# Editing a minibinder against a Prevotella phosphopantetheinyl transferase

The target is 4'-phosphopantetheinyl transferase from Prevotella.

Target sequence: MGSSISYPAKDLMLGTLDIALGRDAEKQGEKELLRQMLGYDVSITHNEDGKPFIKGYNISVSHTKGIVAILLSKHLQVGIDIEYYSDRIKKIAKRFLRPDEIYNETPDLLTVWCAKEAVYKLYSEQHLTYQEMKVDVINKRLLNLKTNTWIEFTQSIYSDYILVTCWINK

Starting binder sequence: MTFEEFAARNPGLDALEILRLYFGFNPSAVLDPSIEAEDSPNRKVSKDAVREALEYLAEADSDAEYERRFERIVRAFSR

The predicted pose of the binder on its target:
Amino acid sequence: MGSSISYPAKDLMLGTLDIALGRDAEKQGEKELLRQMLGYDVSITHNEDGKPFIKGYNISVSHTKGIVAILLSKHLQVGIDIEYYSDRIKKIAKRFLRPDEIYNETPDLLTVWCAKEAVYKLYSEQHLTYQEMKVDVINKRLLNLKTNTWIEFTQSIYSDYILVTCWINK
Amino acid sequence: MTFEEFAARNPGLDALEILRLYFGFNPSAVLDPSIEAEDSPNRKVSKDAVREALEYLAEADSDAEYERRFERIVRAFSR
């Protein structure tokens, strides 16, 4: 069972862990990955919107088929999303694309989706809708139309999935 | 607030977004049916029912079919 821990920037810790399919494996994988990242067991709690919390850290969690990802920071607000590569994204693209977001190919569509999900988690209190976010895939940034601010995101492309991370100072 | 009331008060939102906001979970199950629905403290219905609804919407092959499926979901969740 493979894992990876890296430090994309100061005060950021990114972990991934290969997991078996199913909810029990997802829950156990989150717990195990967090233990590996921190060096001790810690409980994840969730607020009314389902946002995860742990003591001492800002956390964002995402999982897809066969993998869980966690982004931690002591001080930065964080967002993460990981998505298995699937052409099924084309079936729902018009539901999350803005009319001015002209993307047609699966890698671009997954990037738009992942960026919108990661930024939604980053600004969970804003309850951002898909139409309130505009993604610039080439420049790897997203415009939050509710606040008229740009957020940069980092993209990692793996053989079977795409991972997007973002963070801001409070 | 019932699901039907929430949907009616948000007529500018797409059905996928309404389901996401009302139930408060990541709709990744739409792309990958093997992903289990996450817990939501606001959820009043079965997680499996919500996941099935999202999958049902995602399989629509036209806007007319999508709207027809969403109306069926609204009635089912508003009981």

Every structure here, and every gain, loss or tie, is a computational estimate rather than a measurement.

## V30L, D32N and S34D

With V30L in binder helix 3 and D32N and S34D in the following loop, the modelled interaction gets weaker. L30 keeps valine's contacts with target R88 and I92. N32 leaves target K65 for T64 and Y84, while D34 forms a salt bridge to that lysine. Binder L31 gains contact with target W113 but loses a backbone hydrogen bond to R88. The new contacts apparently do not repay the losses, and the starting sequence remains the working design.

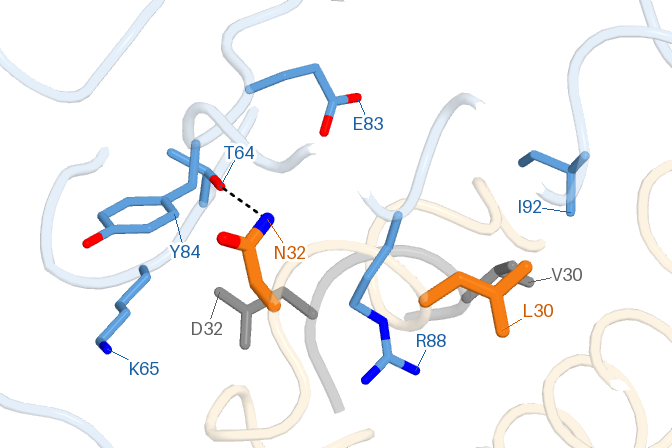
D32N and V30L near target T64, K65, R88 and I92, with old side chains gray, new ones orange and target residues blue. Throughout, dashed lines are the polar contacts of just the one model drawn; the description keeps to bonds found in a majority of the models.

## G24A, S62T and Y66F

This candidate is far less likely to bind, by the model, which cannot place it reliably. Binder loop residues G24 and S62 had little or no target contact, while Y66 in helix 5 lay against target R95. Losing glycine's backbone freedom or tyrosine's hydroxyl could matter, but the effects cannot be separated.

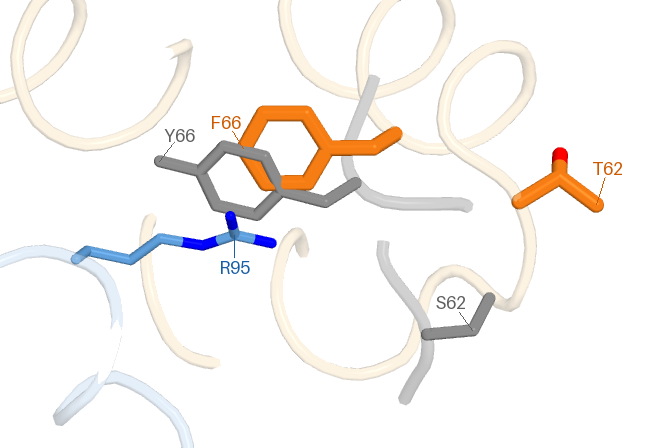
S62T and Y66F beside target R95, overlaid on the earlier pose.

## S34L and P41Y

These two loop edits are expected to make a much weaker binder, with no dependable docked position. Binder S34 only grazed target K65, but P41 nestled against target N47, E48 and G50. Tyrosine may be too bulky there, and it removes proline's restraint on the loop.

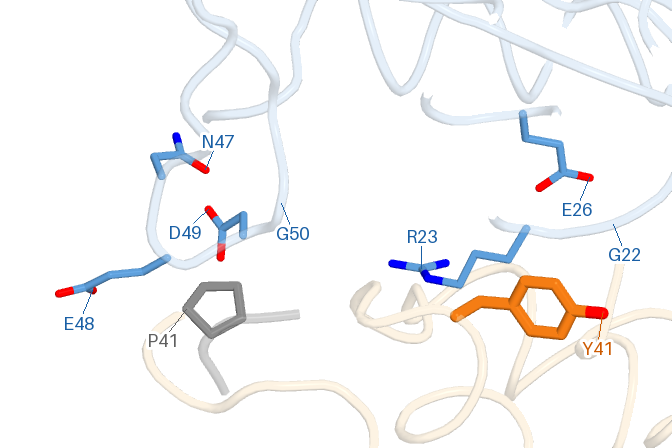
P41Y near target N47, E48 and G50, superimposed on the earlier pose.

## R20K, L21W and P33H

The modelled interaction becomes far weaker, and the binder's placement is uncertain. In binder helix 2, R20 formed a salt bridge with target E117 and touched Y120 and Y130. Lysine keeps the charge but lacks arginine's flat, hydrogen-bonding tip. Meanwhile, W21 adds bulk near target Y120, and H33 replaces a loop proline that rested on target R88.

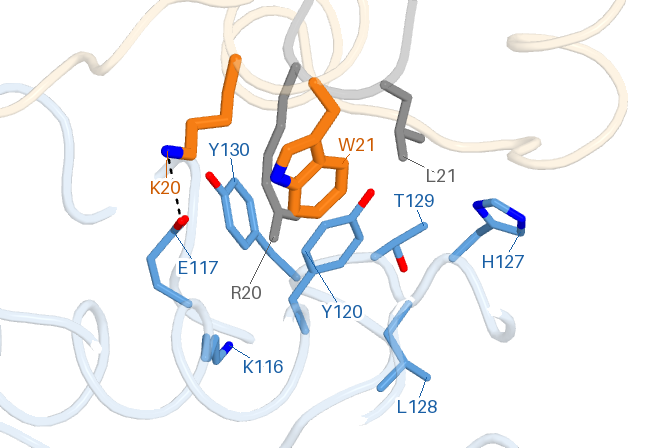
R20K and L21W near target E117, Y120 and Y130.

## D14N and L21R

By the model, this pair is much less likely to bind, and no convincing complex emerges. D14N neutralizes a binder loop residue that formed a salt bridge with target R95, a plausible cost. L21R adds charge where leucine only brushed target Y120 and T129. Its own effect is unresolved.

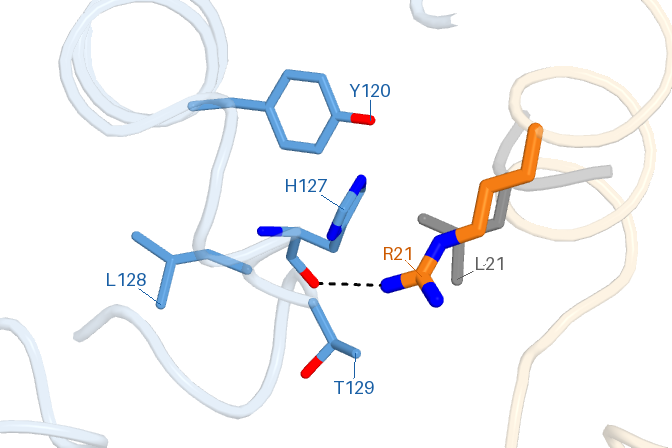
L21R near target Y120, H127 and T129.

## N26E, A37L and K47G

A far weaker binder is expected, again without a reliable placement. In the binder's loops, N26 had no lasting target contact and A37 hydrogen-bonded through its backbone to target R23. K47G removes a positive charge near that arginine, but glycine may destabilize binder helix 4. The contacts do not identify a cause.

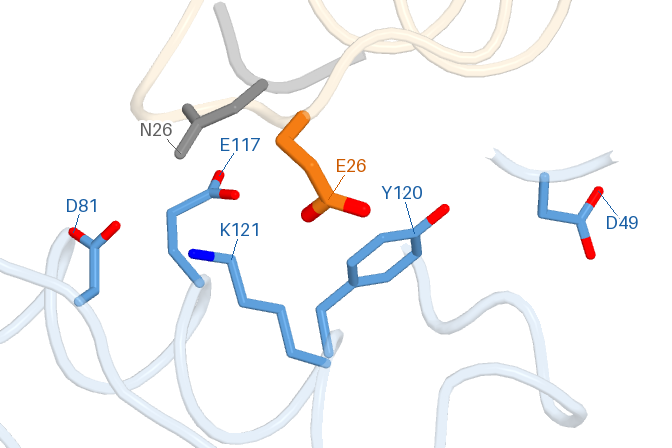
N26E near target D81, E117 and K121, laid over the earlier pose.

## E55D, A58I and F77L

The modelled interaction gets stronger, and this candidate becomes the working design. In binder helix 4, D55 forms a salt bridge with target R88 that the longer glutamate did not hold. I58 rests against target R88 and I92, which alanine scarcely reached. Both suit a surface mixing positive charge with hydrocarbon, though neither is tested alone. Position 77 in helix 5 has no steady target contact before or after.

Elsewhere, binder L16 gains contact with target I92, and binder V30 with target W113, while binder D39 loses its salt bridge to target R23.

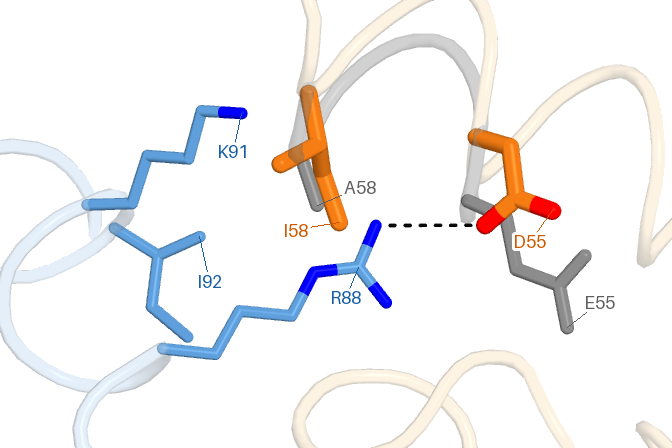
A58I and E55D beside target R88, K91 and I92.

## L21R and E38D

This candidate is more likely to bind, by the model, and both edits join the working design. Binder L21 lay against target Y120, whereas the longer, polar R21 hydrogen-bonds to the backbone of target H127. Shortening binder loop residue E38 gives up a hydrogen bond to target H63 but withdraws a negative charge from target E26. Binder D39 also regains its salt bridge.

L21R is evidently tolerated here. That casts suspicion on D14N in the earlier pairing, although the surrounding sequence differs.

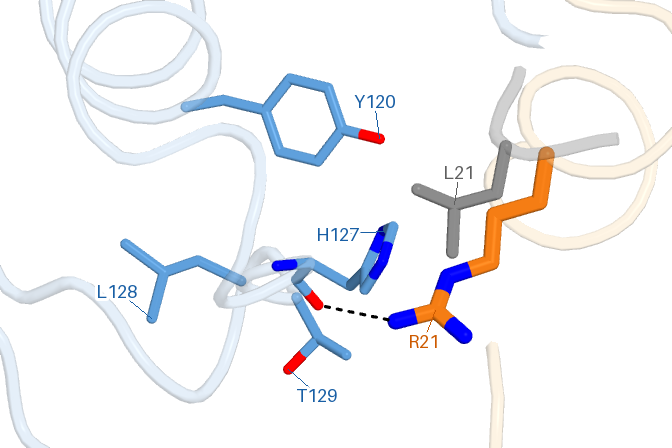
L21R beside target Y120, H127, L128 and T129.

## L16Q, E17A and E59Y

Here the modelled interaction weakens sharply, leaving no trustworthy arrangement. L16Q puts a polar group where binder helix 2 met target I92 and R95. E17A removes a side chain that touched target T129 and hydrogen-bonded to the Y130 backbone. E59Y, in helix 4, removes the charge that paired with target R88 and K91. Any of these could contribute.

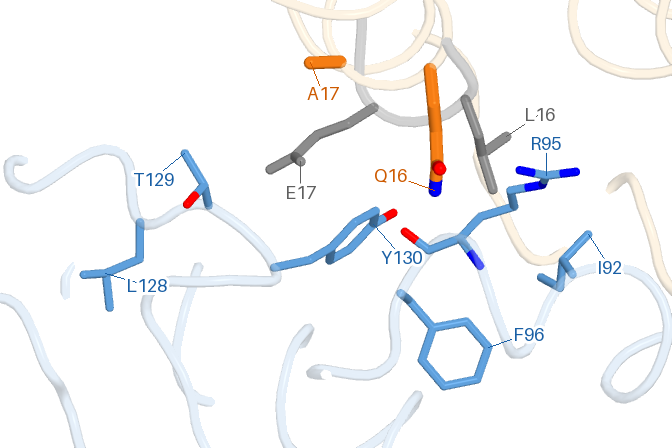
L16Q and E17A near target I92, R95, T129 and Y130, overlaid on the earlier pose.

## S28D, D32Q and N42H

These edits are expected to give a much weaker binder, and it shifts on the target. S28 in binder helix 3 hydrogen-bonded to target H63, T64 and E83. Aspartate keeps the H63 backbone bond and adds one to target S62, but sits near the negative charge of target D81. Binder Q32 touches target K65 without the salt bridge that D32 makes in the working design. Position 42 stays out of contact. Binder R20 also loses its hydrogen bond to target Y130.

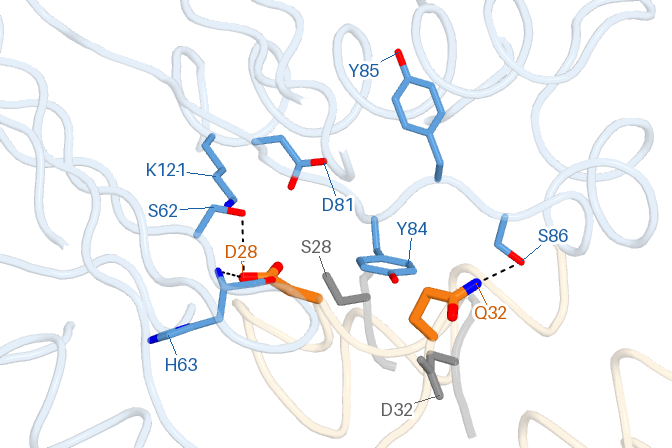
S28D and D32Q near target S62, H63, D81 and Y84.

## V30L and D32N

Retried on the current working design, without S34D, this pair is far less likely to bind, by the model. Binder L30 touches target I92 instead of W113, and binder L31 loses W113 too. N32 gives up the salt bridge to target K65. Poorer hydrophobic fit and lost charge pairing are both plausible costs.

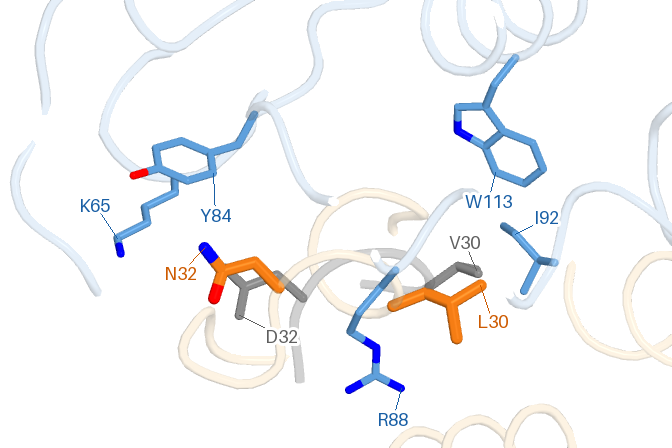
V30L and D32N near target K65, R88, I92 and W113.

## S28K and I35E

The modelled interaction gets much weaker, even though binder K28 forms salt bridges with target D81 and E83. Binder loop residue I35 lay against target K65, whereas E35 sits near the like-charged target E26. Binder R20, N26 and V30 lose contacts with target Y130, H63 and W113, respectively. Attractive new pairs may not compensate for disturbing the surrounding fit.

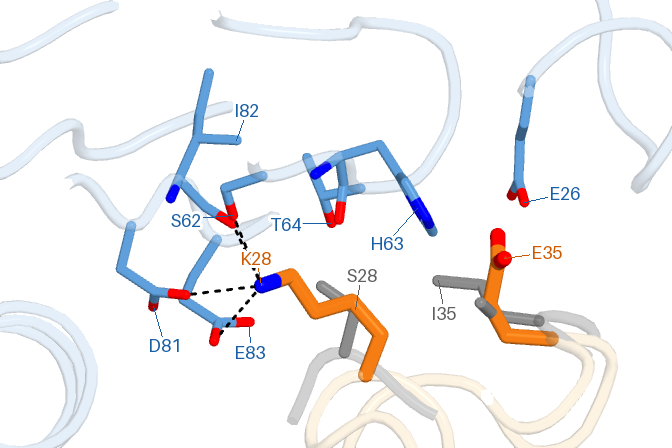
S28K and I35E near target E26, D81 and E83.

## R20K, D32E and R51K

Although every charge is preserved, a far weaker binder is expected, and its position is unresolved. Binder R20 bonded to target E117 and Y130, D32 paired with target K65, and R51 in helix 4 sat near the like-charged target R88. Side-chain length and shape probably matter as well as charge. Both candidates containing R20K fare badly, though neither isolates it.

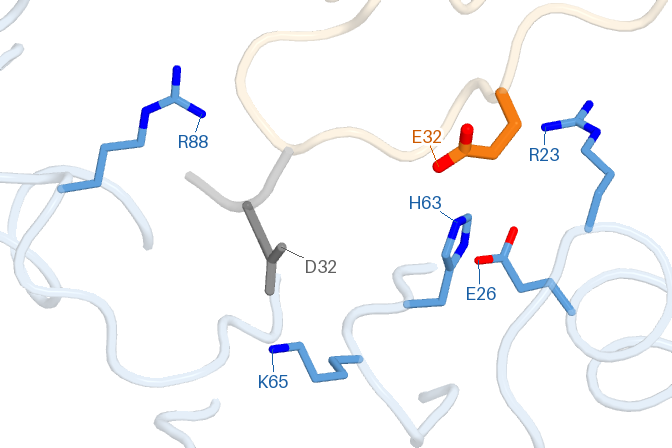
D32E near target K65 and R88, superimposed on the earlier pose.

## D38E and D61E

The modelled interaction is essentially unchanged, so the working design stays. Binder E38 recovers its hydrogen bond to target H63 along with its closeness to target E26, effects that may cancel. Loop position 61 makes no lasting contact either way. This hints that the earlier gain owed more to L21R than to E38D.

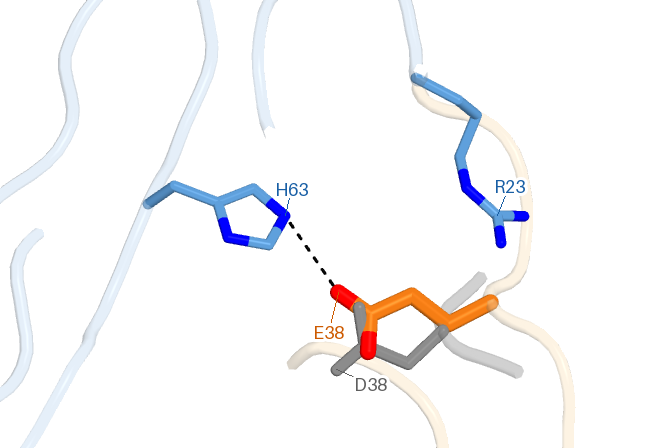
D38E beside target R23 and H63.

## N26D and D32N

This candidate is expected to be a weaker binder and is not kept. Binder D26 loses the hydrogen bond that N26 made to target H63, perhaps because aspartate lacks the amide's donor group. N32 again forfeits the salt bridge to target K65.

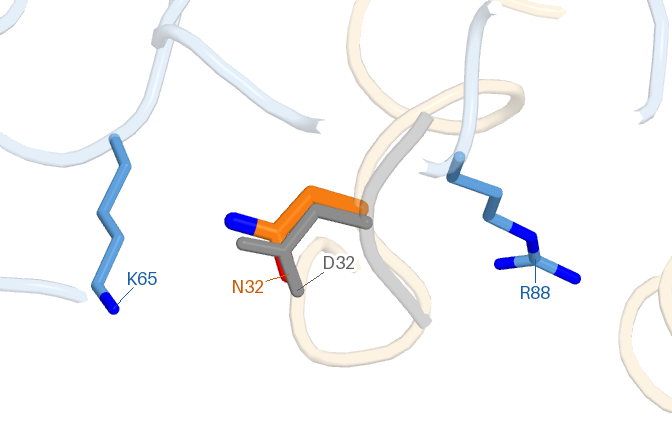
D32N near target K65 and R88.

## The final design

The best design carries L21R, E38D, E55D, A58I and F77L. It is expected to be a much stronger binder than the start, and its interface is predicted with confidence.

Final binder sequence: MTFEEFAARNPGLDALEILRRYFGFNPSAVLDPSIEADDSPNRKVSKDAVREALDYLIEADSDAEYERRFERIVRALSR

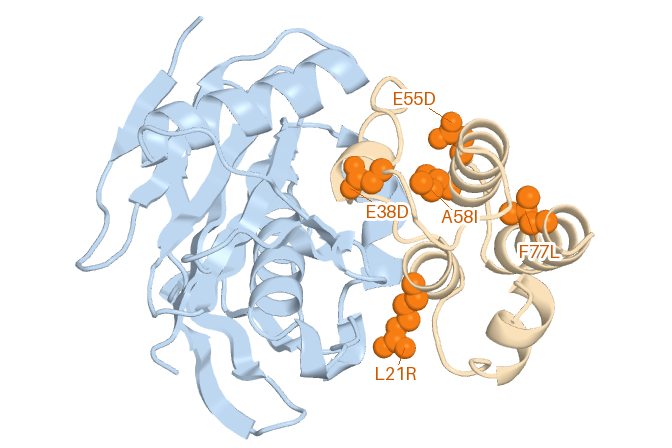
The final complex, with the target pale blue, the binder pale orange and the changed side chains as orange spheres.

## What this target wants

The predictions favor acidic binder residues facing the target's positive charges: D14 and D63 at R95, D55 and E59 at R88, D32 at K65, and D39 at R23. Hydrophobic binder residues complete the fit, with L16 and I58 against target I92, and P27, V30 and L31 against target W113.

They also favor precise polar contacts. Binder R20 reaches target E117 and Y130, and binder E17 and R21 bond to the target backbone. Binder N26 bonds to target H63, and the small S28 fits among target H63, T64 and E83. Either acid appears acceptable at binder position 38.

Because edits came in groups, the cautions are inferences. The predictions discourage removing the binder's salt bridges, charging position 28, enlarging V30 and replacing the loop prolines P33 and P41. Even swaps that keep the charge deserve care at R20 and D32.